Target, small ribosomal subunit protein eS4: MSHIKRQIIPKSWPIKRKGTAFVVKPTLGFSNSLPILIILRDLINVAQNRKEVKKMVNMKSILINGREVRDEKEGVLLFDVITLVPSKKHYRLSIFKNGKLNVEEIKESEANTKISKIVNKKILKGKKTQLNLSDGRNLLSEIKCNVNDSVLINLKTKKIEKCLPFTENSEVIVFSGKHAGEKGKIEKINPERKNAEIKLEKGNINVLIKQLMVIN

Starting design, a 93-residue minibinder: GIIEEIRKLIEKLIKEYVKEGIDKGEFMDFDEPLSEESAKIAKKLRELLRKASEEELDEVVEILEEFSEKYGVNIFMVEAKGEYKIVITPLKQ

The site combined an exposed target strand at Phe22 to Val24, a nonpolar patch around Leu34, Pro35, Leu37 and Ile38, and the charged residues Arg41, Asp42, Arg50 and Lys73. The binder paired its first strand with the target strand and laid an acidic loop against the basic side chains. All structures and binding effects here were computed from modelled interfaces, and none was measured.

Trial 1 changed binder glutamate 79 to phenylalanine. In the first strand, Glu79 had rested against target Phe22 and shared a backbone hydrogen bond with it. The predicted effect was strongly positive, and the variant became the current lead. Phe79 kept both interactions and reached target Thr20 as the pose shifted. An aromatic ring probably suited the surface of Phe22 better than a carboxylate did.

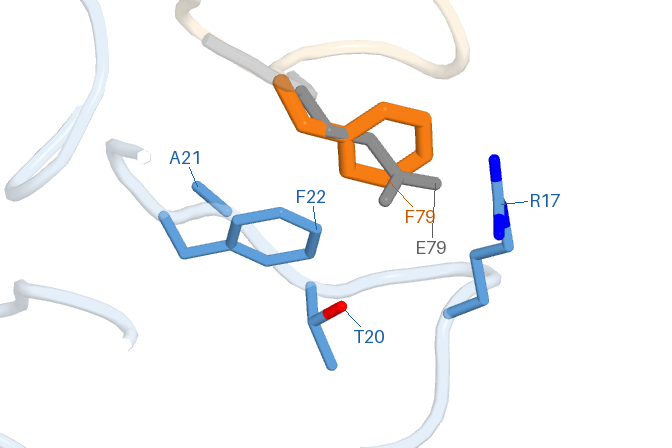
Binder glutamate 79 (gray) to phenylalanine (orange), with target Arg17, Thr20, Ala21 and Phe22 in blue. Each close-up shows one of several predicted models, with close polar atoms joined by dashes; only those that persist from model to model count as bonds in the text.

Trial 2 changed glutamate 26 to leucine, leucine 64 to isoleucine, lysine 70 to glutamate and phenylalanine 79 back to glutamate. Binder Glu26 had formed salt bridges with target Arg50 and Lys73, Leu64 had touched target Pro26, and Phe79 target Thr20 and Phe22; Lys70 had no steady partner. The variant scored far below the current lead. It docked differently, with positions 26 and 64 out of contact and Glu79 paired with target Lys100. Losing the ring likely contributed, but could not alone explain the move, since the starting design also had Glu79.

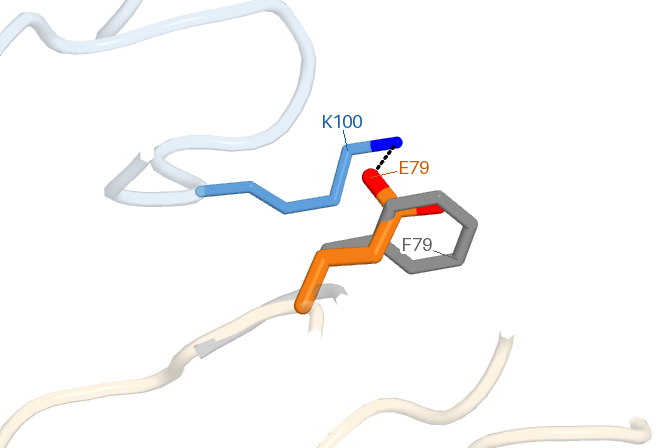
Phenylalanine 79 to glutamate near target Lys100, with the old binder laid onto the new pose.

Trial 3 changed phenylalanine 27 to isoleucine, leucine 57 to isoleucine, glutamate 65 to glycine and threonine 89 to glutamine. The binder's loop residue Phe27 had lain against target Pro35 and Lys73. In its third helix, Leu57 had no steady contact and Glu65 met target Pro26, while second-strand Thr89 grazed target Pro35. This was a better predicted binder and became the current lead. Ile27 kept the old contacts and added target Leu37 and a backbone hydrogen bond to Arg50. Gln89 settled against target Pro35, Gly65 only brushed target Pro26, and binder Glu32 gained bonds to target Arg41 and Arg50. The loop may have seated better, though no substitution was isolated.

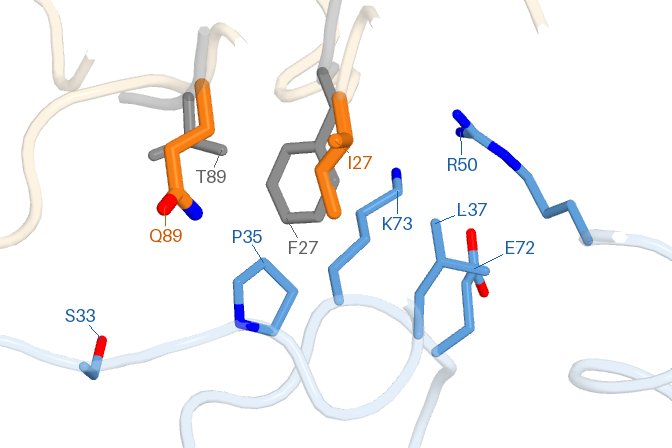
Phenylalanine 27 to isoleucine and threonine 89 to glutamine, with target Pro35, Leu37, Arg50 and Lys73.

Trial 4 changed lysine 92 to arginine, at a binder loop position without a steady target partner. It scored about level with the current lead and was not kept. Arg92 retained the charge and likewise found no partner.

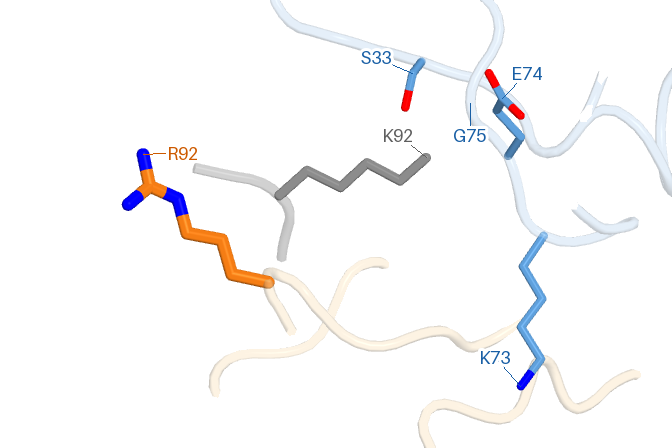
Lysine 92 to arginine, with target Ser33, Lys73, Glu74 and Gly75.

Trial 5 changed binder isoleucine 27 to lysine, where the old side chain touched target Pro35, Leu37 and Lys73. The variant was expected to be a much weaker binder. It could not be placed reliably on the target. A charged group probably suited this largely nonpolar spot poorly, and nearby target Arg50 and Lys73 may have added repulsion.

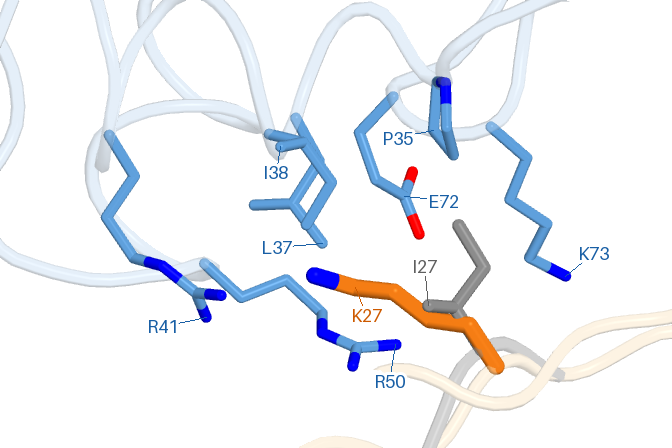
Isoleucine 27 to lysine, laid onto the earlier pose beside target Pro35, Leu37, Arg50 and Lys73.

Trial 6 changed aspartate 29 to serine, glutamate 32 to arginine, lysine 85 to tyrosine and valine 87 to leucine. Salt bridges had joined binder Asp29 to target Arg41, Glu32 to target Arg41 and Arg50, and Lys85 to target Asp42; Val87 had touched target Ile38. The predicted effect was strongly negative, and no dependable arrangement of the complex emerged. Removing two acids and adding a positive charge opposite the target's arginines was a plausible cause, although the strand substitutions could have contributed.

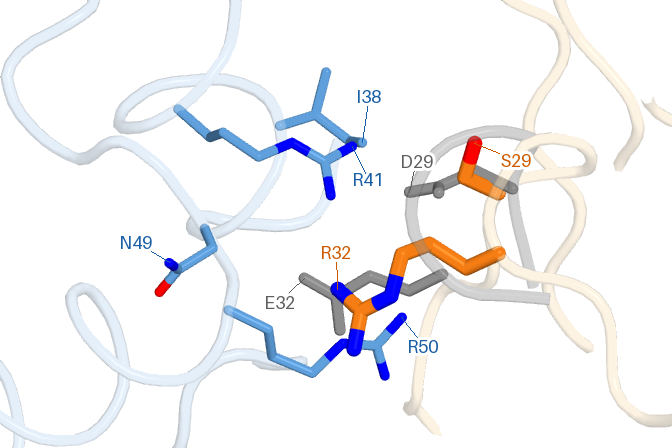
Glutamate 32 to arginine and aspartate 29 to serine, laid onto the earlier pose near target Arg41 and Arg50.

Trial 7 changed isoleucine 27 to phenylalanine, valine 61 to aspartate, valine 78 to phenylalanine and lysine 85 to asparagine. Binder Ile27 had met target Pro35, Leu37 and Lys73, Val61 had covered target Val24 and Pro26, and both Val78 and Lys85 had contacted target Asp42. The result was a far poorer predicted binder. In a shifted pose both new rings found contacts, but Asp61 and Asn85 hardly reached the target, and binder Asp31 lost target Arg41. An acid facing nonpolar residues, together with lost salt bridges, may have outweighed the added packing.

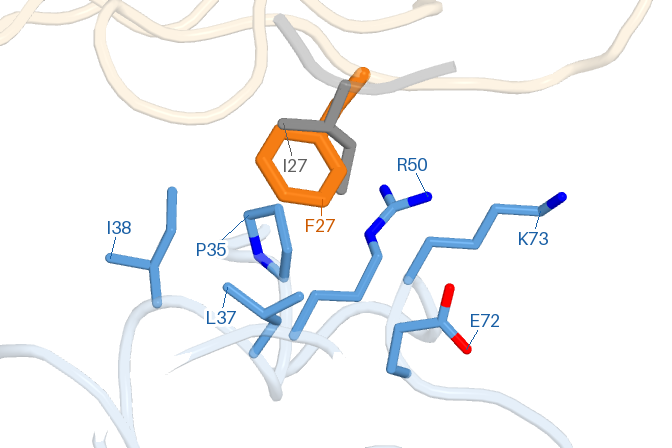
Isoleucine 27 to phenylalanine, with target Pro35, Leu37, Ile38 and Lys73.

Trial 8 changed lysine 19 to glutamate, serine 68 to alanine, phenylalanine 76 to tyrosine and lysine 92 to arginine. Neither lysine had a steady contact, binder Ser68 had grazed target Pro26, and Phe76 had spanned target Val23, Lys25, Leu34, Pro35 and Ile38. The predicted effect was about neutral, leaving the current lead in place. Tyr76 held target Val23, Lys25 and Leu34, suggesting that a similar ring preserved enough of the packing.

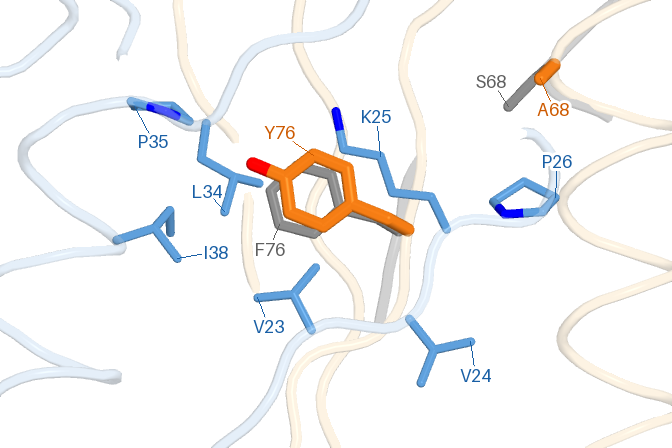
Phenylalanine 76 to tyrosine and serine 68 to alanine, with target Val23, Lys25, Pro26 and Leu34.

Trial 9 changed serine 68 to tyrosine, where the binder's third helix skimmed target Pro26. The variant scored alongside the current lead and was set aside. Tyr68 made no lasting contact, so its bulk apparently went unused.

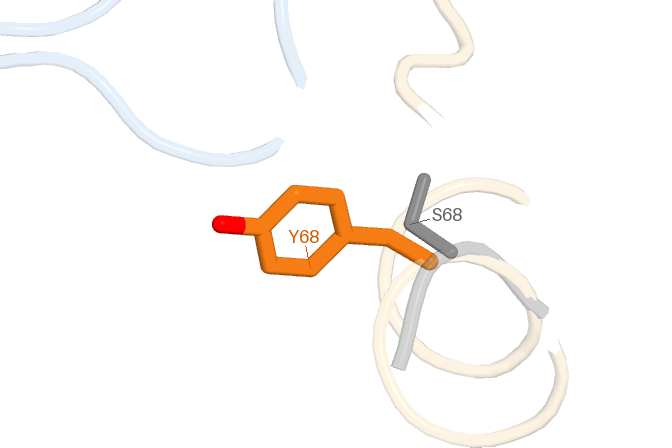
Serine 68 to tyrosine, with the old binder laid onto the new pose and no target residue close enough to draw.

Trial 10 changed asparagine 74 to glutamate, at a first-strand position that had no steady contact in the current lead. Predicted binding was essentially unchanged, and the substitution was dropped. Glu74 did form a salt bridge with target Lys25, perhaps gaining only enough to offset the water displaced from both charges.

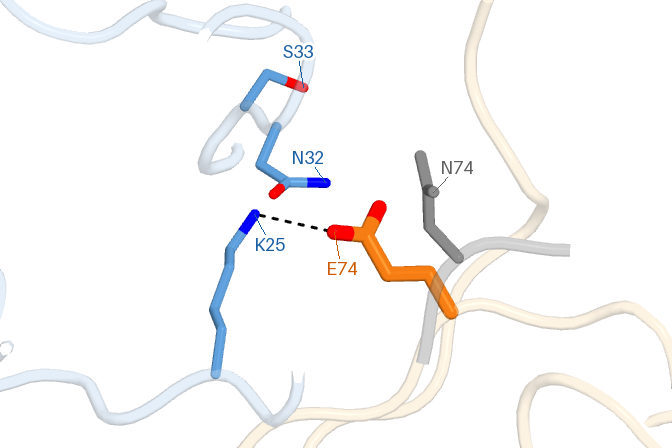
Asparagine 74 to glutamate, with target Lys25, Asn32 and Ser33.

Trial 11 changed aspartate 29 to glutamate, glutamate 32 to aspartate, phenylalanine 76 to lysine and valine 87 to leucine. Both acids had paired with target Arg41, and Glu32 also with target Arg50. Binder Phe76 had covered the nonpolar patch, and Val87 had met target Ile38. The variant scored far below the current lead. The pose shifted, with Glu29 holding target Arg41, Asp32 only target Arg50, and Leu87 touching target Pro35 and Ile38. Lys76 kept target Val23 and Leu34 and bonded to the Ser33 backbone, but lost the ring's other contacts. A charge on that patch was a likely cost, inseparable here from the other substitutions.

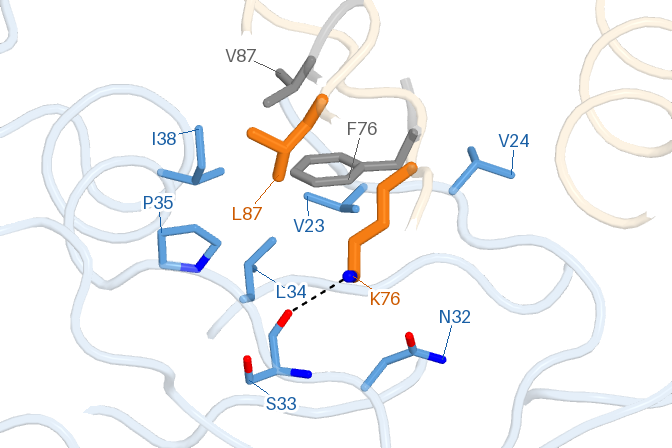
Phenylalanine 76 to lysine and valine 87 to leucine, with target Val23, Ser33, Leu34, Pro35 and Ile38.

Trial 12 changed isoleucine 27 to aspartate, methionine 77 to valine, valine 78 to glutamate and lysine 92 to asparagine. Binder Ile27 had sat against target Pro35, Leu37 and Lys73, Met77 had paired backbones with target Val24, and Val78 had touched target Asp42; Lys92 was free. Much weaker binding was predicted. The binder adopted another pose, with Asp27 unengaged, Val77 at target Leu124 and Gln130, and Glu78 at target Lys122. One acid on nonpolar surface and another beside target Asp42 probably disfavored the original site.

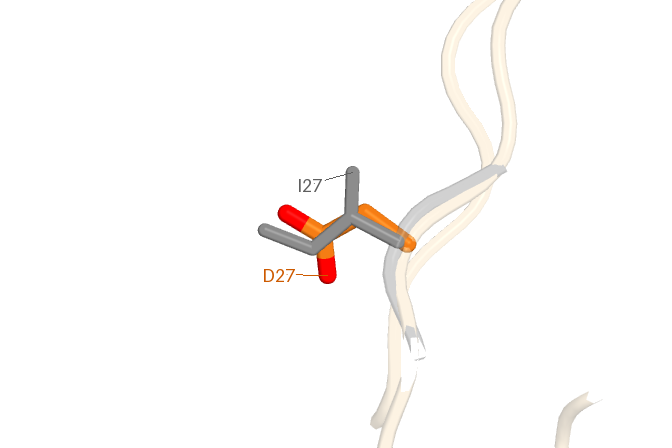
Isoleucine 27 to aspartate, with the old binder laid onto the new pose and no target residue within drawing range.

Trial 13 changed lysine 12 to glutamate in the binder's first helix, off the interface. It was a comparable predicted binder and was not retained. Glu12 also made no steady contact, and binder Glu32 lost its salt bridge to target Arg41 without evident cost.

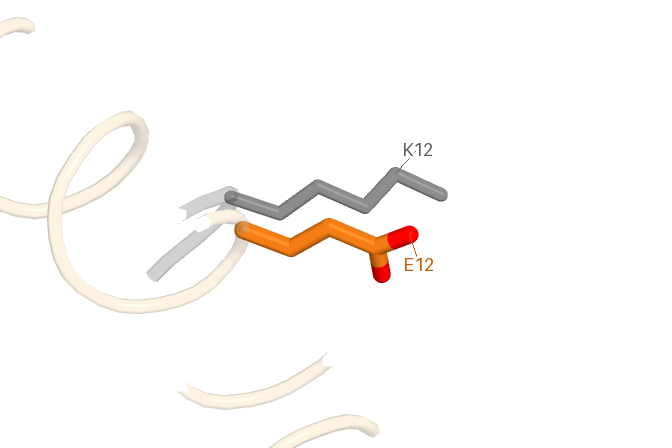
Lysine 12 to glutamate, with no target residue near enough to show.

Trial 14 changed glutamate 26 to isoleucine, valine 61 to isoleucine, glycine 65 to glutamate and phenylalanine 79 to isoleucine. Binder Glu26 had bridged target Arg50 and Lys73, Val61 had met target Val24 and Pro26, Gly65 had brushed that proline, and Phe79 had covered target Thr20 and Phe22. The predicted effect was negative. Ile61 kept its contacts and Glu65 leaned on target Pro26, but Ile26 lost the salt bridges and Ile79 lost target Thr20. Binder Tyr84 also left target Phe22. Either lost charge pairing or thinner aromatic packing could have explained the decline.

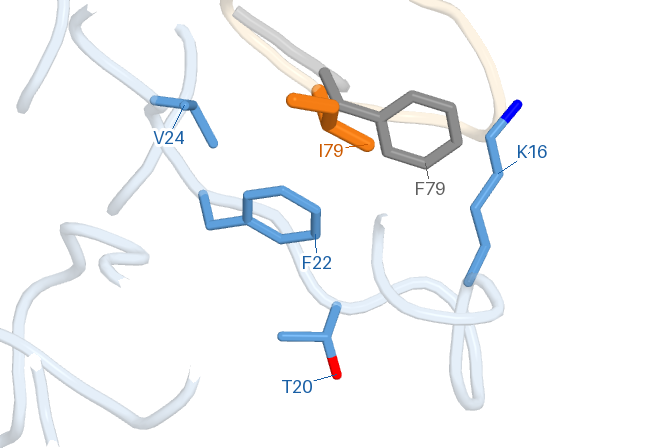
Phenylalanine 79 to isoleucine, with target Lys16, Thr20, Phe22 and Val24.

Trial 15 changed glutamate 56 to glutamine, at a third-helix position with no steady target contact. It scored about the same as the current lead, which stayed. Gln56 was equally unengaged, so this charge seemed to matter little.

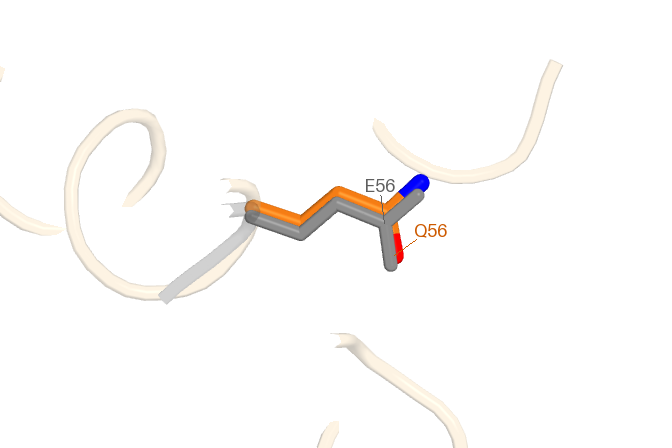
Glutamate 56 to glutamine, with no target residue close enough to draw.

Trial 16 changed isoleucine 75 to methionine, where the binder's first strand lightly met target Pro26. The predicted effect was negligible, and isoleucine was retained. Met75 made the same marginal contact, apparently gaining nothing from its longer reach.

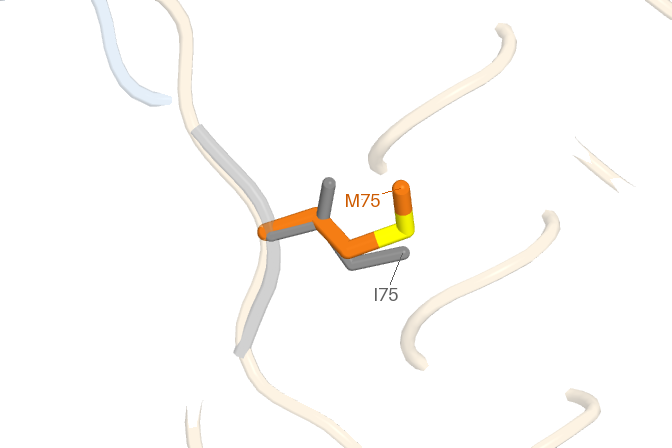
Isoleucine 75 to methionine, with the old binder laid onto the new pose and no target residue near enough to show.

Trial 17 changed leucine 64 to valine, tyrosine 84 to leucine, lysine 85 to histidine and lysine 92 to leucine. Binder Leu64 had grazed target Pro26, Tyr84 had rested on target Phe22, and Lys85 had paired with target Asp42; Lys92 had no partner. The variant was a poorer predicted binder. Val64 moved against target Pro26, but Leu84, His85 and Leu92 made no steady contact, and binder Glu32 lost its salt bridges. Reduced contact from both the second strand and the loop probably contributed.

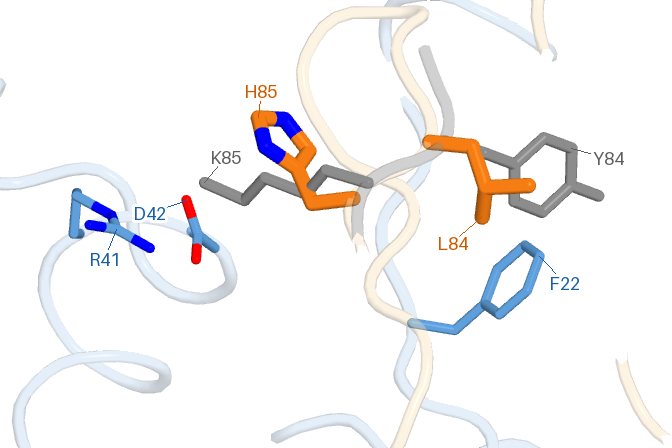
Lysine 85 to histidine and tyrosine 84 to leucine, with target Phe22, Arg41 and Asp42.

The best design overall came from trial 3: GIIEEIRKLIEKLIKEYVKEGIDKGEIMDFDEPLSEESAKIAKKLRELLRKASEEEIDEVVEILGEFSEKYGVNIFMVFAKGEYKIVIQPLKQ

It carried Phe79 from trial 1 together with Ile27, Ile57, Gly65 and Gln89. It scored far above the starting design, and its interface was predicted with confidence.

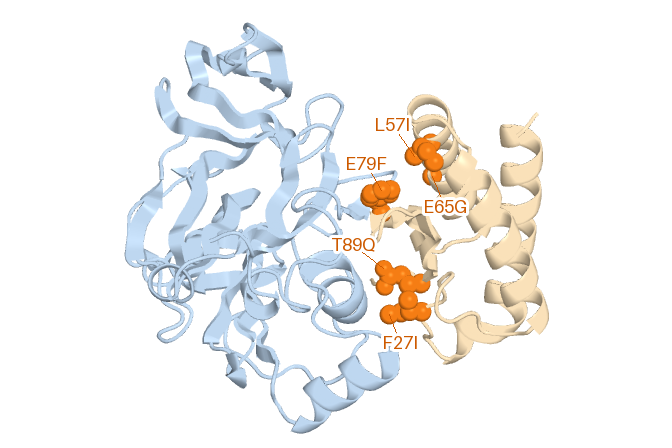
The final complex, with the target pale blue, the binder pale orange and side chains that differ from the start as orange spheres.

The predictions favored a binder whose backbone at positions 77 and 79 paired with target Val24 and Phe22. Phenylalanine at 79 was the only gain traced to a single substitution. The favored binder also covered the nonpolar surface with isoleucine at 27, phenylalanine or tyrosine at 76, and small nonpolar side chains at 61 and 87. Its acids at 26, 29, 31 and 32 faced target Arg41, Arg50 and Lys73, while Tyr84 met target Phe22 and Lys85 met target Asp42. Most of these preferences rested on modelled contacts and combined substitutions, and so were less certain.

The predictions argued against lysine at binder position 27 and, more tentatively, against an acid at 27, 61 or 78, lysine at 76, or stripping the loop of its acids. Substitutions at the rim or away from the target brought no predicted gain, even when they added a salt bridge.